# Redesigning a nanobody against a toxin

The target was a toxin, possibly a single domain of the full protein. Its binding site lay mostly on helices, along with a strand near the N-terminus, and mixed aromatic side chains with charged ones.

Target sequence: MKRTIQVMQEADADLKSIWFYGYWNFGINKAEDYARKLYQRFYHLEENELGRKRVDLGNAIFSMPHREHVIYYLVESENVFIMRVLHHSQDALSQISIPIWF

Starting nanobody: QVQLQESGGGLVQAGGSLRLSCAASRSFSSDAKMNWYRQPPGMQRELVATIFNKGQTGYADSVKGRFTISRDRARNTVYLQMNSLKPEDTGVYYCNAEENPRGFRFKIHYWGQGTQVTVSS

A model of the two together, with the target as the first chain:
Amino acid sequence: MKRTIQVMQEADADLKSIWFYGYWNFGINKAEDYARKLYQRFYHLEENELGRKRVDLGNAIFSMPHREHVIYYLVESENVFIMRVLHHSQDALSQISIPIWF
Amino acid sequence: QVQLQESGGGLVQAGGSLRLSCAASRSFSSDAKMNWYRQPPGMQRELVATIFNKGQTGYADSVKGRFTISRDRARNTVYLQMNSLKPEDTGVYYCNAEENPRGFRFKIHYWGQGTQVTVSS
Repeated sequence: MKRTIQVMQEADADLKSIWFYGYWNFGINKAEDYARKLYQRFYHLEENELGRKRVDLGNAIFSMPHREHVIYYLVESENVFIMRVLHHSQDALSQISIPIWF
Repeated sequence: QVQLQESGGGLVQAGGSLRLSCAASRSFSSDAKMNWYRQPPGMQRELVATIFNKGQTGYADSVKGRFTISRDRARNTVYLQMNSLKPEDTGVYYCNAEENPRGFRFKIHYWGQGTQVTVSS
């Protein structure tokens, strides 16, 4: 069974912030490489094990580390919604806003 | 489906300038990112400049201060102004668009055919 990955608007903004952080500190090639590898991590959720379940953040919320960041996503049926990509030092509970539809 | 067409390449002497254009067959989504890559002779394609949908830009260190990427949304066209050209800027320049429409799994990439830039010493 293959899941559909959807990148939410807030996660898109997170990716852009990560890109510019990498650009300012390490240059354009490092920024592009890191962004590409983050997208590859999203792809793994199509057919592979889901990461750590995060009931503390909400029902059906999961997290998965990637280098200096943690990917937070909501799993619903055949869909994976990439909600946020946060630096591991950030407080996920204060940063994640989940629409109530359960 | 999007078609990208580059133009403006050619032969120029070192120190000269060129402006590359990339025309798109339609507008992109609000989160589309436009890029210029180049492929030097016998080398791999490398990212040269990028512009995000809200106008923020980034450049390879080798072209900072010499190249400027810009966008004309009314014409669905992206430009690369190349000043103070050097022989090492020689290569095929490609326009690339990245689009991530809601409901799709991956970013969709569109590539142009390329335009040759040759800088003679």

Residues are numbered sequentially along each chain, not by an antibody convention. All structures, and all gains, losses and neutral effects, were computed rather than measured. Each mutant was made from the running best, initially the starting nanobody, and compared with it. Mutated residues always belong to the nanobody.

## Phe104 to Lys

Replacing Phe104 with Lys in CDR3 increased predicted affinity. Both side chains only grazed target Ile5, so the contacts did not explain the gain. This mutant became the running best.

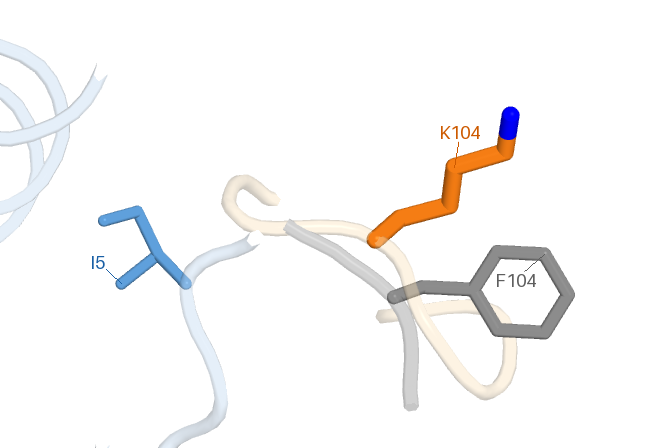
Phe104 to Lys near target Ile5, with the old side chain gray, the new one orange and target residues blue. The close-ups each come from a single predicted structure, whose polar contacts are dashed; the text counts only contacts that most of the models share.

## Phe106 to Ile

With Ile in place of Phe106 in CDR3, predicted binding was essentially unchanged. Phe had rested against target Tyr43, whereas Ile only brushed Tyr43 and Ile5, and nanobody Arg105 stopped packing against target Glu46. The ring seemed dispensable, but Phe was retained.

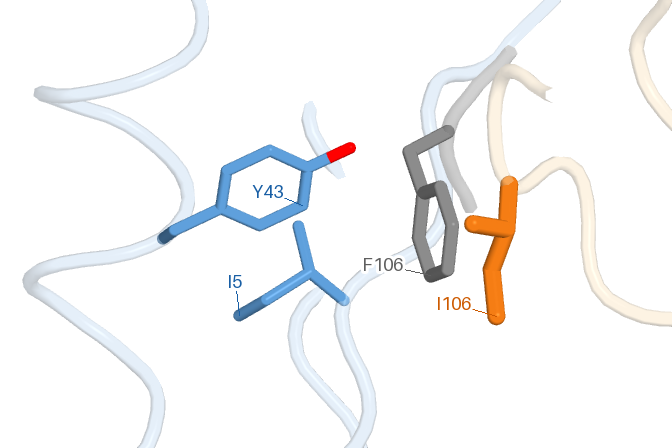
Phe106 to Ile near target Ile5 and Tyr43, with the old binder laid onto the new pose.

## Phe52 to Val

Mutating Phe52 to Val in CDR2 caused a large predicted loss. The ring had nestled against target Lys16, Trp19 and Phe20, a surface Val was probably too short to cover. The mutant could not be placed reliably and was dropped.

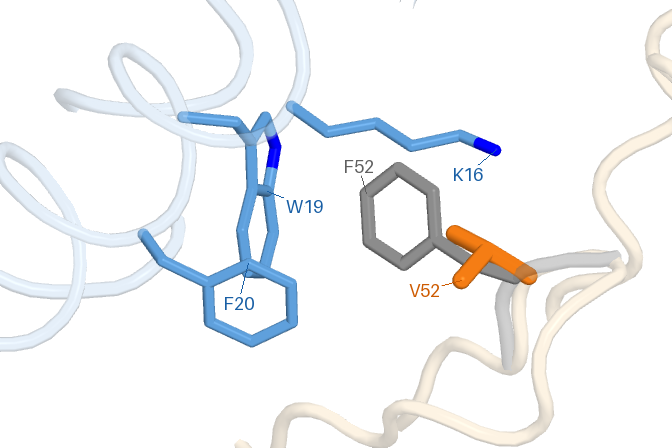
Phe52 to Val, laid onto the earlier pose beside target Lys16, Trp19 and Phe20.

## Arg105 to Met

Changing Arg105 to Met in CDR3 was predicted to be about neutral. Arg had packed against target Ile5, Tyr43 and Glu46, hydrogen-bonding to Tyr43 and forming a salt bridge with Glu46. Met instead lay against Ile5, Val7, Tyr39 and Phe42, while nanobody Phe52 lost contact with target Lys16. Hydrophobic packing may have offset the lost interactions. Arg stayed.

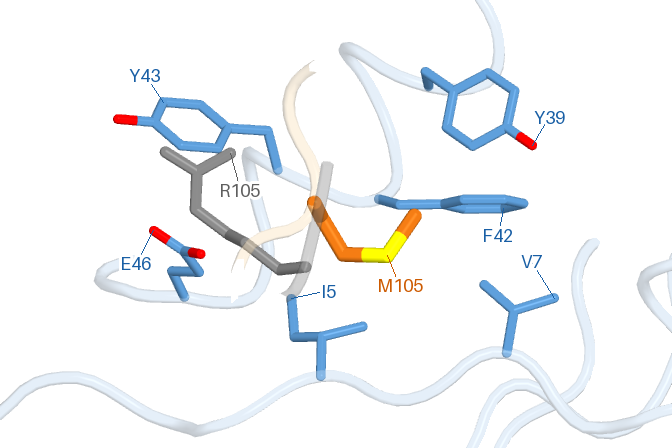
Arg105 to Met among target Ile5, Val7, Tyr39, Phe42, Tyr43 and Glu46.

## Thr50 to His

Thr50 to His, in CDR2, was predicted to weaken binding greatly. Thr had sat against target Trp19, where a bulkier ring may not have fitted, although no dependable pose emerged to show this. Thr was kept.

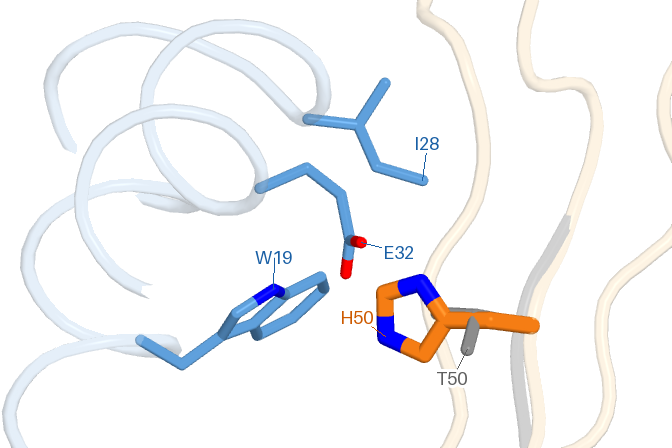
Thr50 to His, laid onto the earlier pose near target Trp19, Ile28 and Glu32.

## Asn100 to Tyr

Predicted affinity decreased when Asn100 in CDR3 became Tyr. Asn had made only glancing contact with target Val7 and Tyr39, and the mutant's placement was too uncertain to reveal a cause. It was set aside.

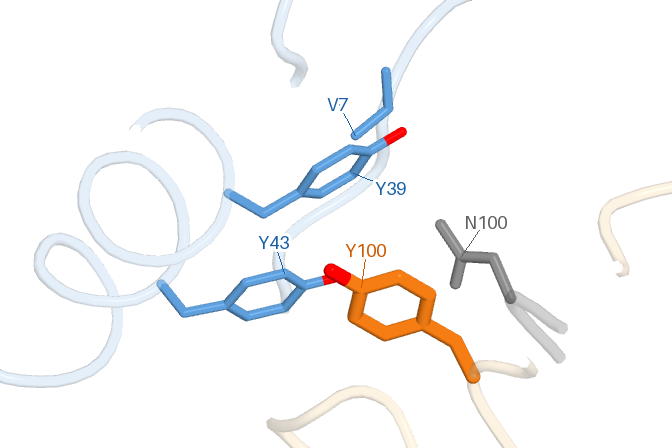
Asn100 to Tyr near target Val7, Tyr39 and Tyr43.

## Phe52 to Thr

Substituting Thr for Phe52 sharply reduced predicted binding. Like Val, Thr is short and branched, and it gave no trustworthy pose. Small side chains, polar or not, apparently could not replace the ring against target Lys16, Trp19 and Phe20. Phe remained.

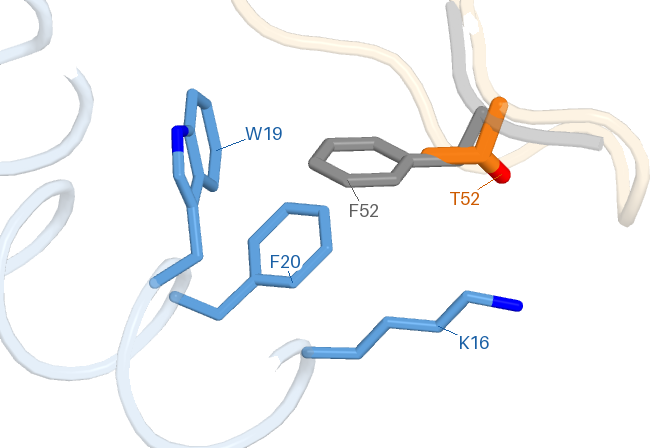
Phe52 to Thr, laid onto the earlier pose beside target Lys16, Trp19 and Phe20.

## His109 to Glu

His109 to Glu, in CDR3, was expected to enhance affinity. His had made no lasting target contact, whereas Glu formed a salt bridge with target Arg36, a plausible source of the gain.

Nanobody Tyr37 also gained a hydrogen bond to Arg36, Leu47 a backbone hydrogen bond to target Asn29, and Thr50 packing against target Ile28. Nanobody Asn53 lost its hydrogen bond to target Lys16, and Arg105 its packing against target Glu46. The mutant became the running best.

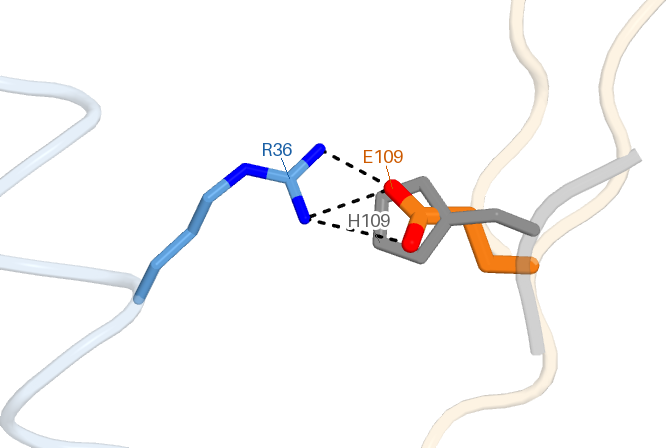
His109 to Glu beside target Arg36.

## Arg105 to Tyr

Turning Arg105 into Tyr produced a predicted loss. Arg by then had no stable partner, while Tyr lay against target Ile5, Val7, Tyr39, Phe42 and Tyr43. However, nanobody Tyr37, Phe52 and Phe106 lost their respective contacts with target Arg36, Lys16 and Ile5. Accommodating the ring may have disturbed the wider interface, and Arg was retained.

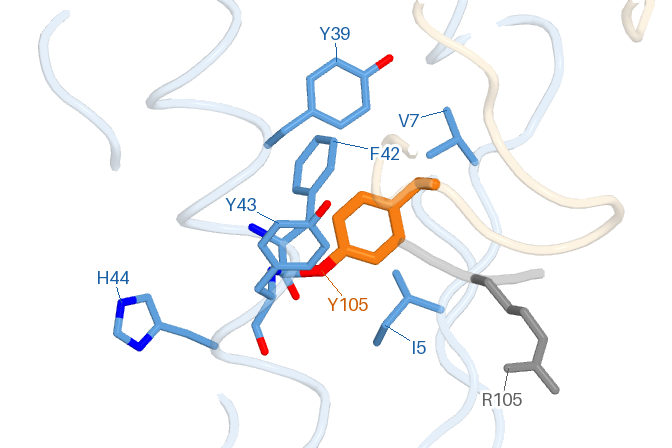
Arg105 to Tyr near target Ile5, Val7, Tyr39, Phe42 and Tyr43, with the old binder laid onto the new pose.

## Phe106 to Tyr

Exchanging Phe106 for Tyr left predicted affinity about level. Phe had packed against target Ile5 and Tyr43, and Tyr kept only the latter. The added hydroxyl seemed to offer nothing, and the running best stood.

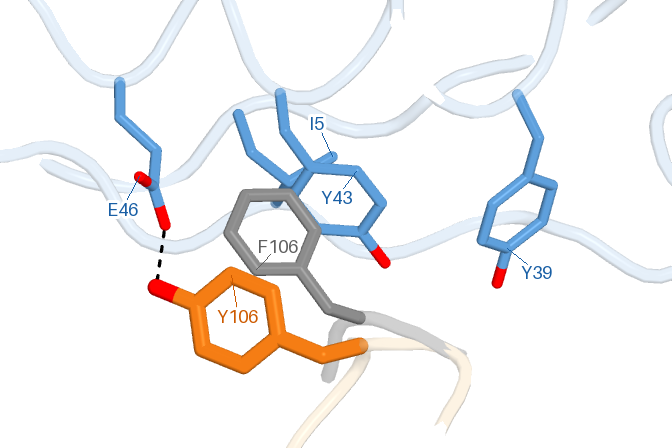
Phe106 to Tyr near target Ile5, Tyr39, Tyr43 and Glu46.

## Glu98 to Trp

Glu98 to Trp, in CDR3, was predicted to strengthen binding. Glu had formed a salt bridge with target Arg36 but also sat close to the like charge of target Glu32. Trp packed against Arg36, as aromatic rings often do with arginine, and probably relieved that repulsion while nanobody Glu109 still supplied a countercharge.

Nanobody Arg105 gained packing against target Gln6 and a backbone-to-backbone hydrogen bond with Val7, while nanobody Phe106 loosened from target Ile5 and Tyr43. This mutant became the running best.

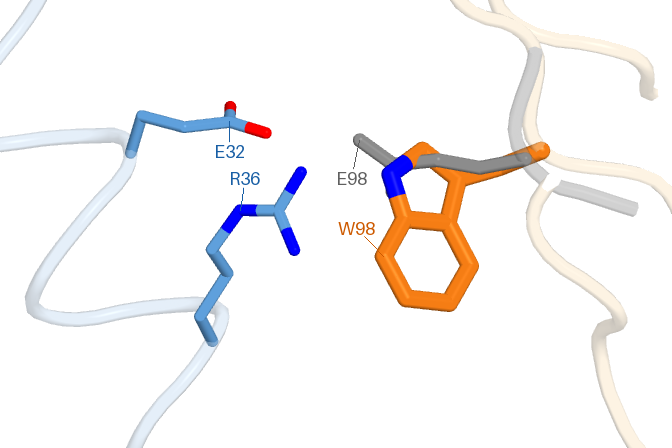
Glu98 to Trp beside target Glu32 and Arg36.

## Gln56 to Glu

Predicted binding barely moved when Gln56 in CDR2 became Glu. A hydrogen bond to target Lys16 became a salt bridge, and packing against target Phe20 persisted. Either polar partner seemed adequate, so Gln stayed.

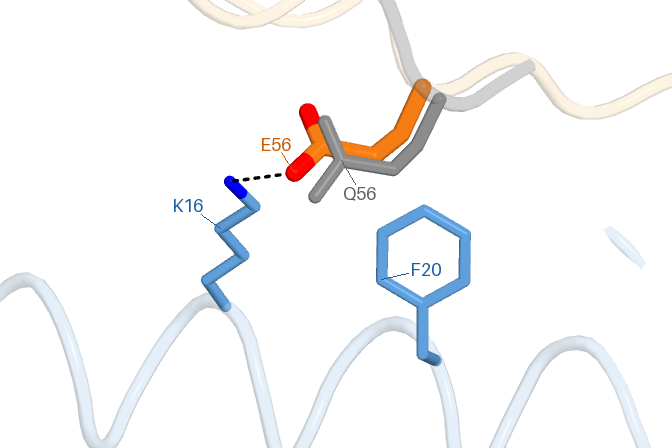
Gln56 to Glu beside target Lys16 and Phe20.

## Gln56 to Leu

Mutating Gln56 to Leu was expected to reduce affinity substantially. Leu still lay against target Phe20, but its side chain could not hydrogen-bond to Lys16. Together with the Glu result, this suggested that the polar link mattered. The mutant was discarded.

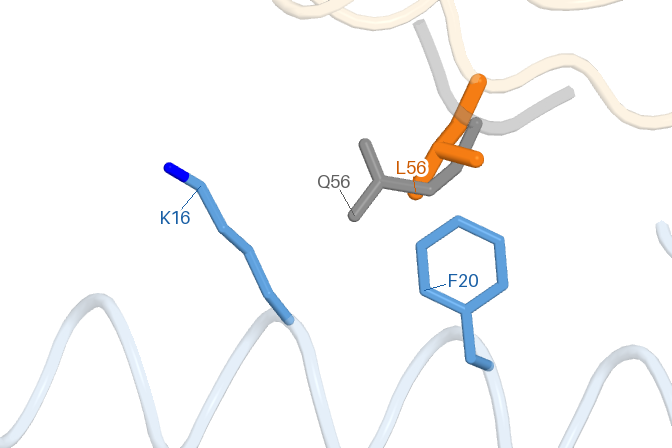
Gln56 to Leu beside target Lys16 and Phe20.

## Trp98 to Tyr

Replacing Trp98 with Tyr decreased predicted affinity. Tyr preserved the packing against target Arg36 and even added a hydrogen bond to it, so the contacts offered no clear explanation. Trp, whose broader ring may have covered the arginine better, was kept.

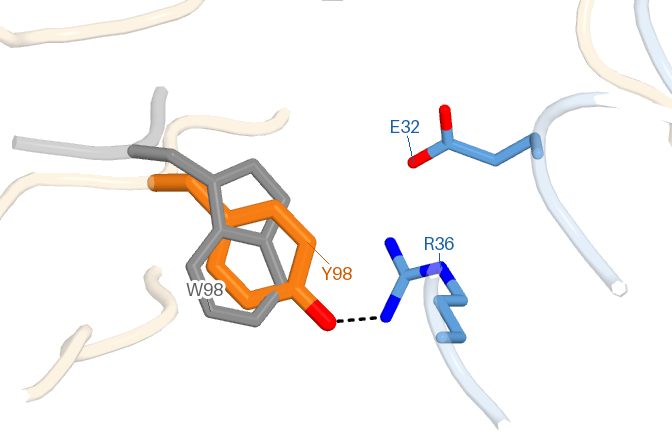
Trp98 to Tyr beside target Glu32 and Arg36.

## Asn100 to Tyr

On the updated running best, Asn100 to Tyr again reduced predicted binding. Asn had just grazed target Asp12. Tyr packed against target Val7, but nanobody Gln56 lost its hydrogen bond to target Lys16, which may have outweighed the new contact. Asn remained.

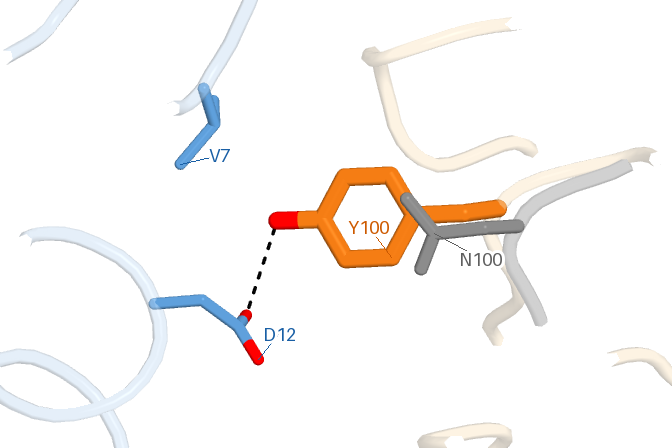
Asn100 to Tyr near target Val7 and Asp12.

## Phe106 to Asn

Phe106 to Asn brought a predicted loss. Phe by then only skimmed target Tyr39 and Tyr43. Asn packed against Tyr43, and nanobody Lys107 gained a backbone hydrogen bond to that residue, so the contacts did not account for the decrease. Since Ile and Tyr had been tolerated earlier, a larger, more hydrophobic side chain may have suited this position. Phe stayed.

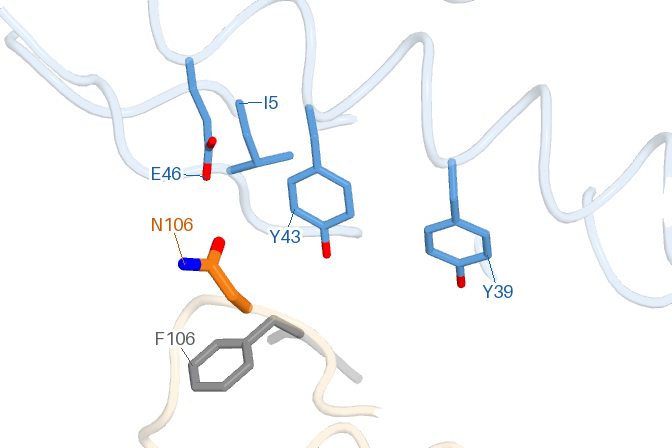
Phe106 to Asn near target Ile5, Tyr39, Tyr43 and Glu46.

## Thr50 to Pro

Predicted affinity fell steeply when Thr50 became Pro. Pro still met target Trp19 but no longer Ile28. The hydrogen bonds from nanobody Leu47 to target Asn29 and from nanobody Gln56 to target Lys16 also disappeared. Proline restricts the backbone and lacks an amide hydrogen, so it may have distorted this region. Thr was retained.

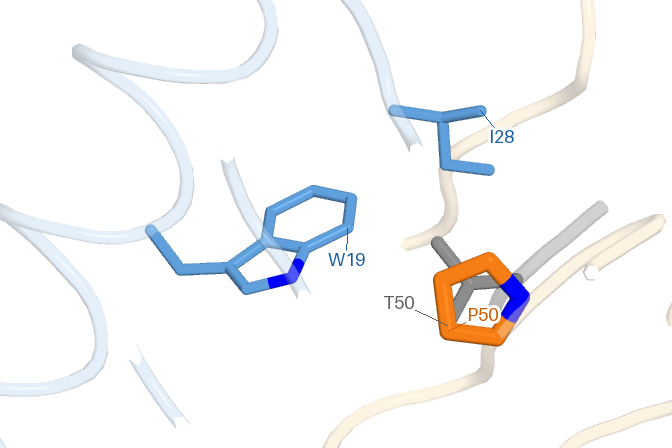
Thr50 to Pro beside target Trp19 and Ile28.

## Phe52 to Tyr

Changing Phe52 to Tyr was predicted to weaken binding, though less than Val or Thr had. Tyr kept the packing against target Lys16, Trp19 and Phe20, and nanobody Lys33 gained contact with Trp19. No lost contact explained the decrease, but the hydroxyl may have been poorly accommodated. The mutation was not adopted.

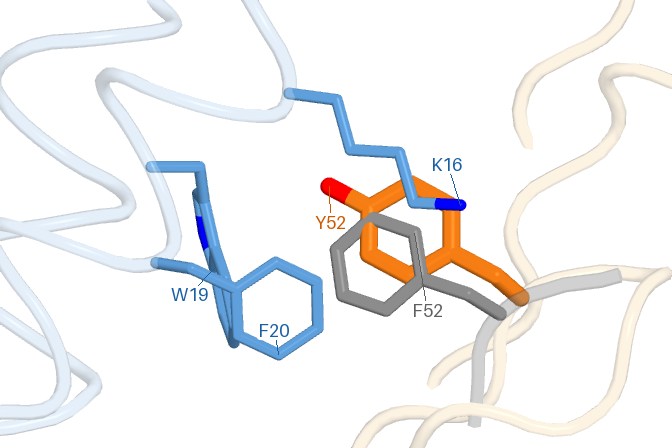
Phe52 to Tyr beside target Lys16, Trp19 and Phe20.

## The final design

The best design overall combined Phe104 to Lys, His109 to Glu and Glu98 to Trp. It showed a large predicted gain over the start, and its interface was modelled with moderate confidence.

Final nanobody: QVQLQESGGGLVQAGGSLRLSCAASRSFSSDAKMNWYRQPPGMQRELVATIFNKGQTGYADSVKGRFTISRDRARNTVYLQMNSLKPEDTGVYYCNAWENPRGKRFKIEYWGQGTQVTVSS

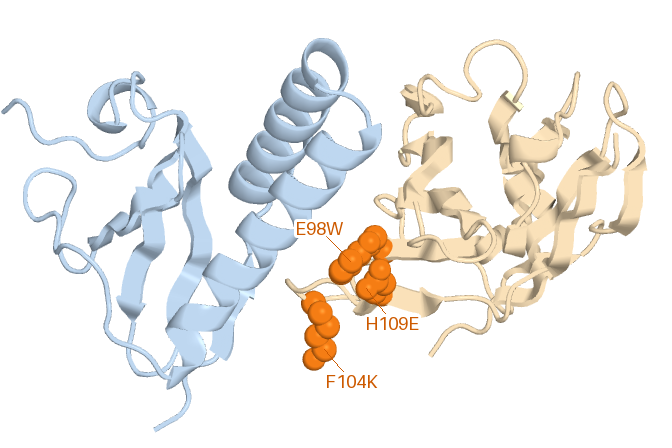
The final complex, with the target pale blue, the nanobody pale orange and side chains that differ from the start as orange spheres.

## What this target wants from a binder

The predictions favored a closely fitted CDR2 against target Lys16, Trp19 and Phe20. That meant Phe at nanobody position 52, compact Thr at 50, and a polar partner for Lys16 at 56, either Gln or Glu. The largest predicted losses came from shrinking position 52, putting His or Pro at 50, or making 56 nonpolar.

Around target Arg36, they favored Glu at nanobody position 109 for a salt bridge and Trp at 98 for packing, which also avoided a negative charge beside target Glu32. In the final model, nanobody Lys33 paired with Glu32, Tyr37 hydrogen-bonded to Arg36, and Leu47 packed against target Ile28 and Glu32. Nanobody Lys107 paired with target Asp12 and lay against Tyr39. These supporting positions were never varied.

Elsewhere in CDR3, the predictions preferred Lys to Phe at 104 and tolerated Met at 105 and Ile or Tyr at 106. They disfavored Tyr at 98, 100 or 105 and Asn at 106, even though each made new contacts. Added contacts were therefore a poor guide on their own, especially when established ones were lost.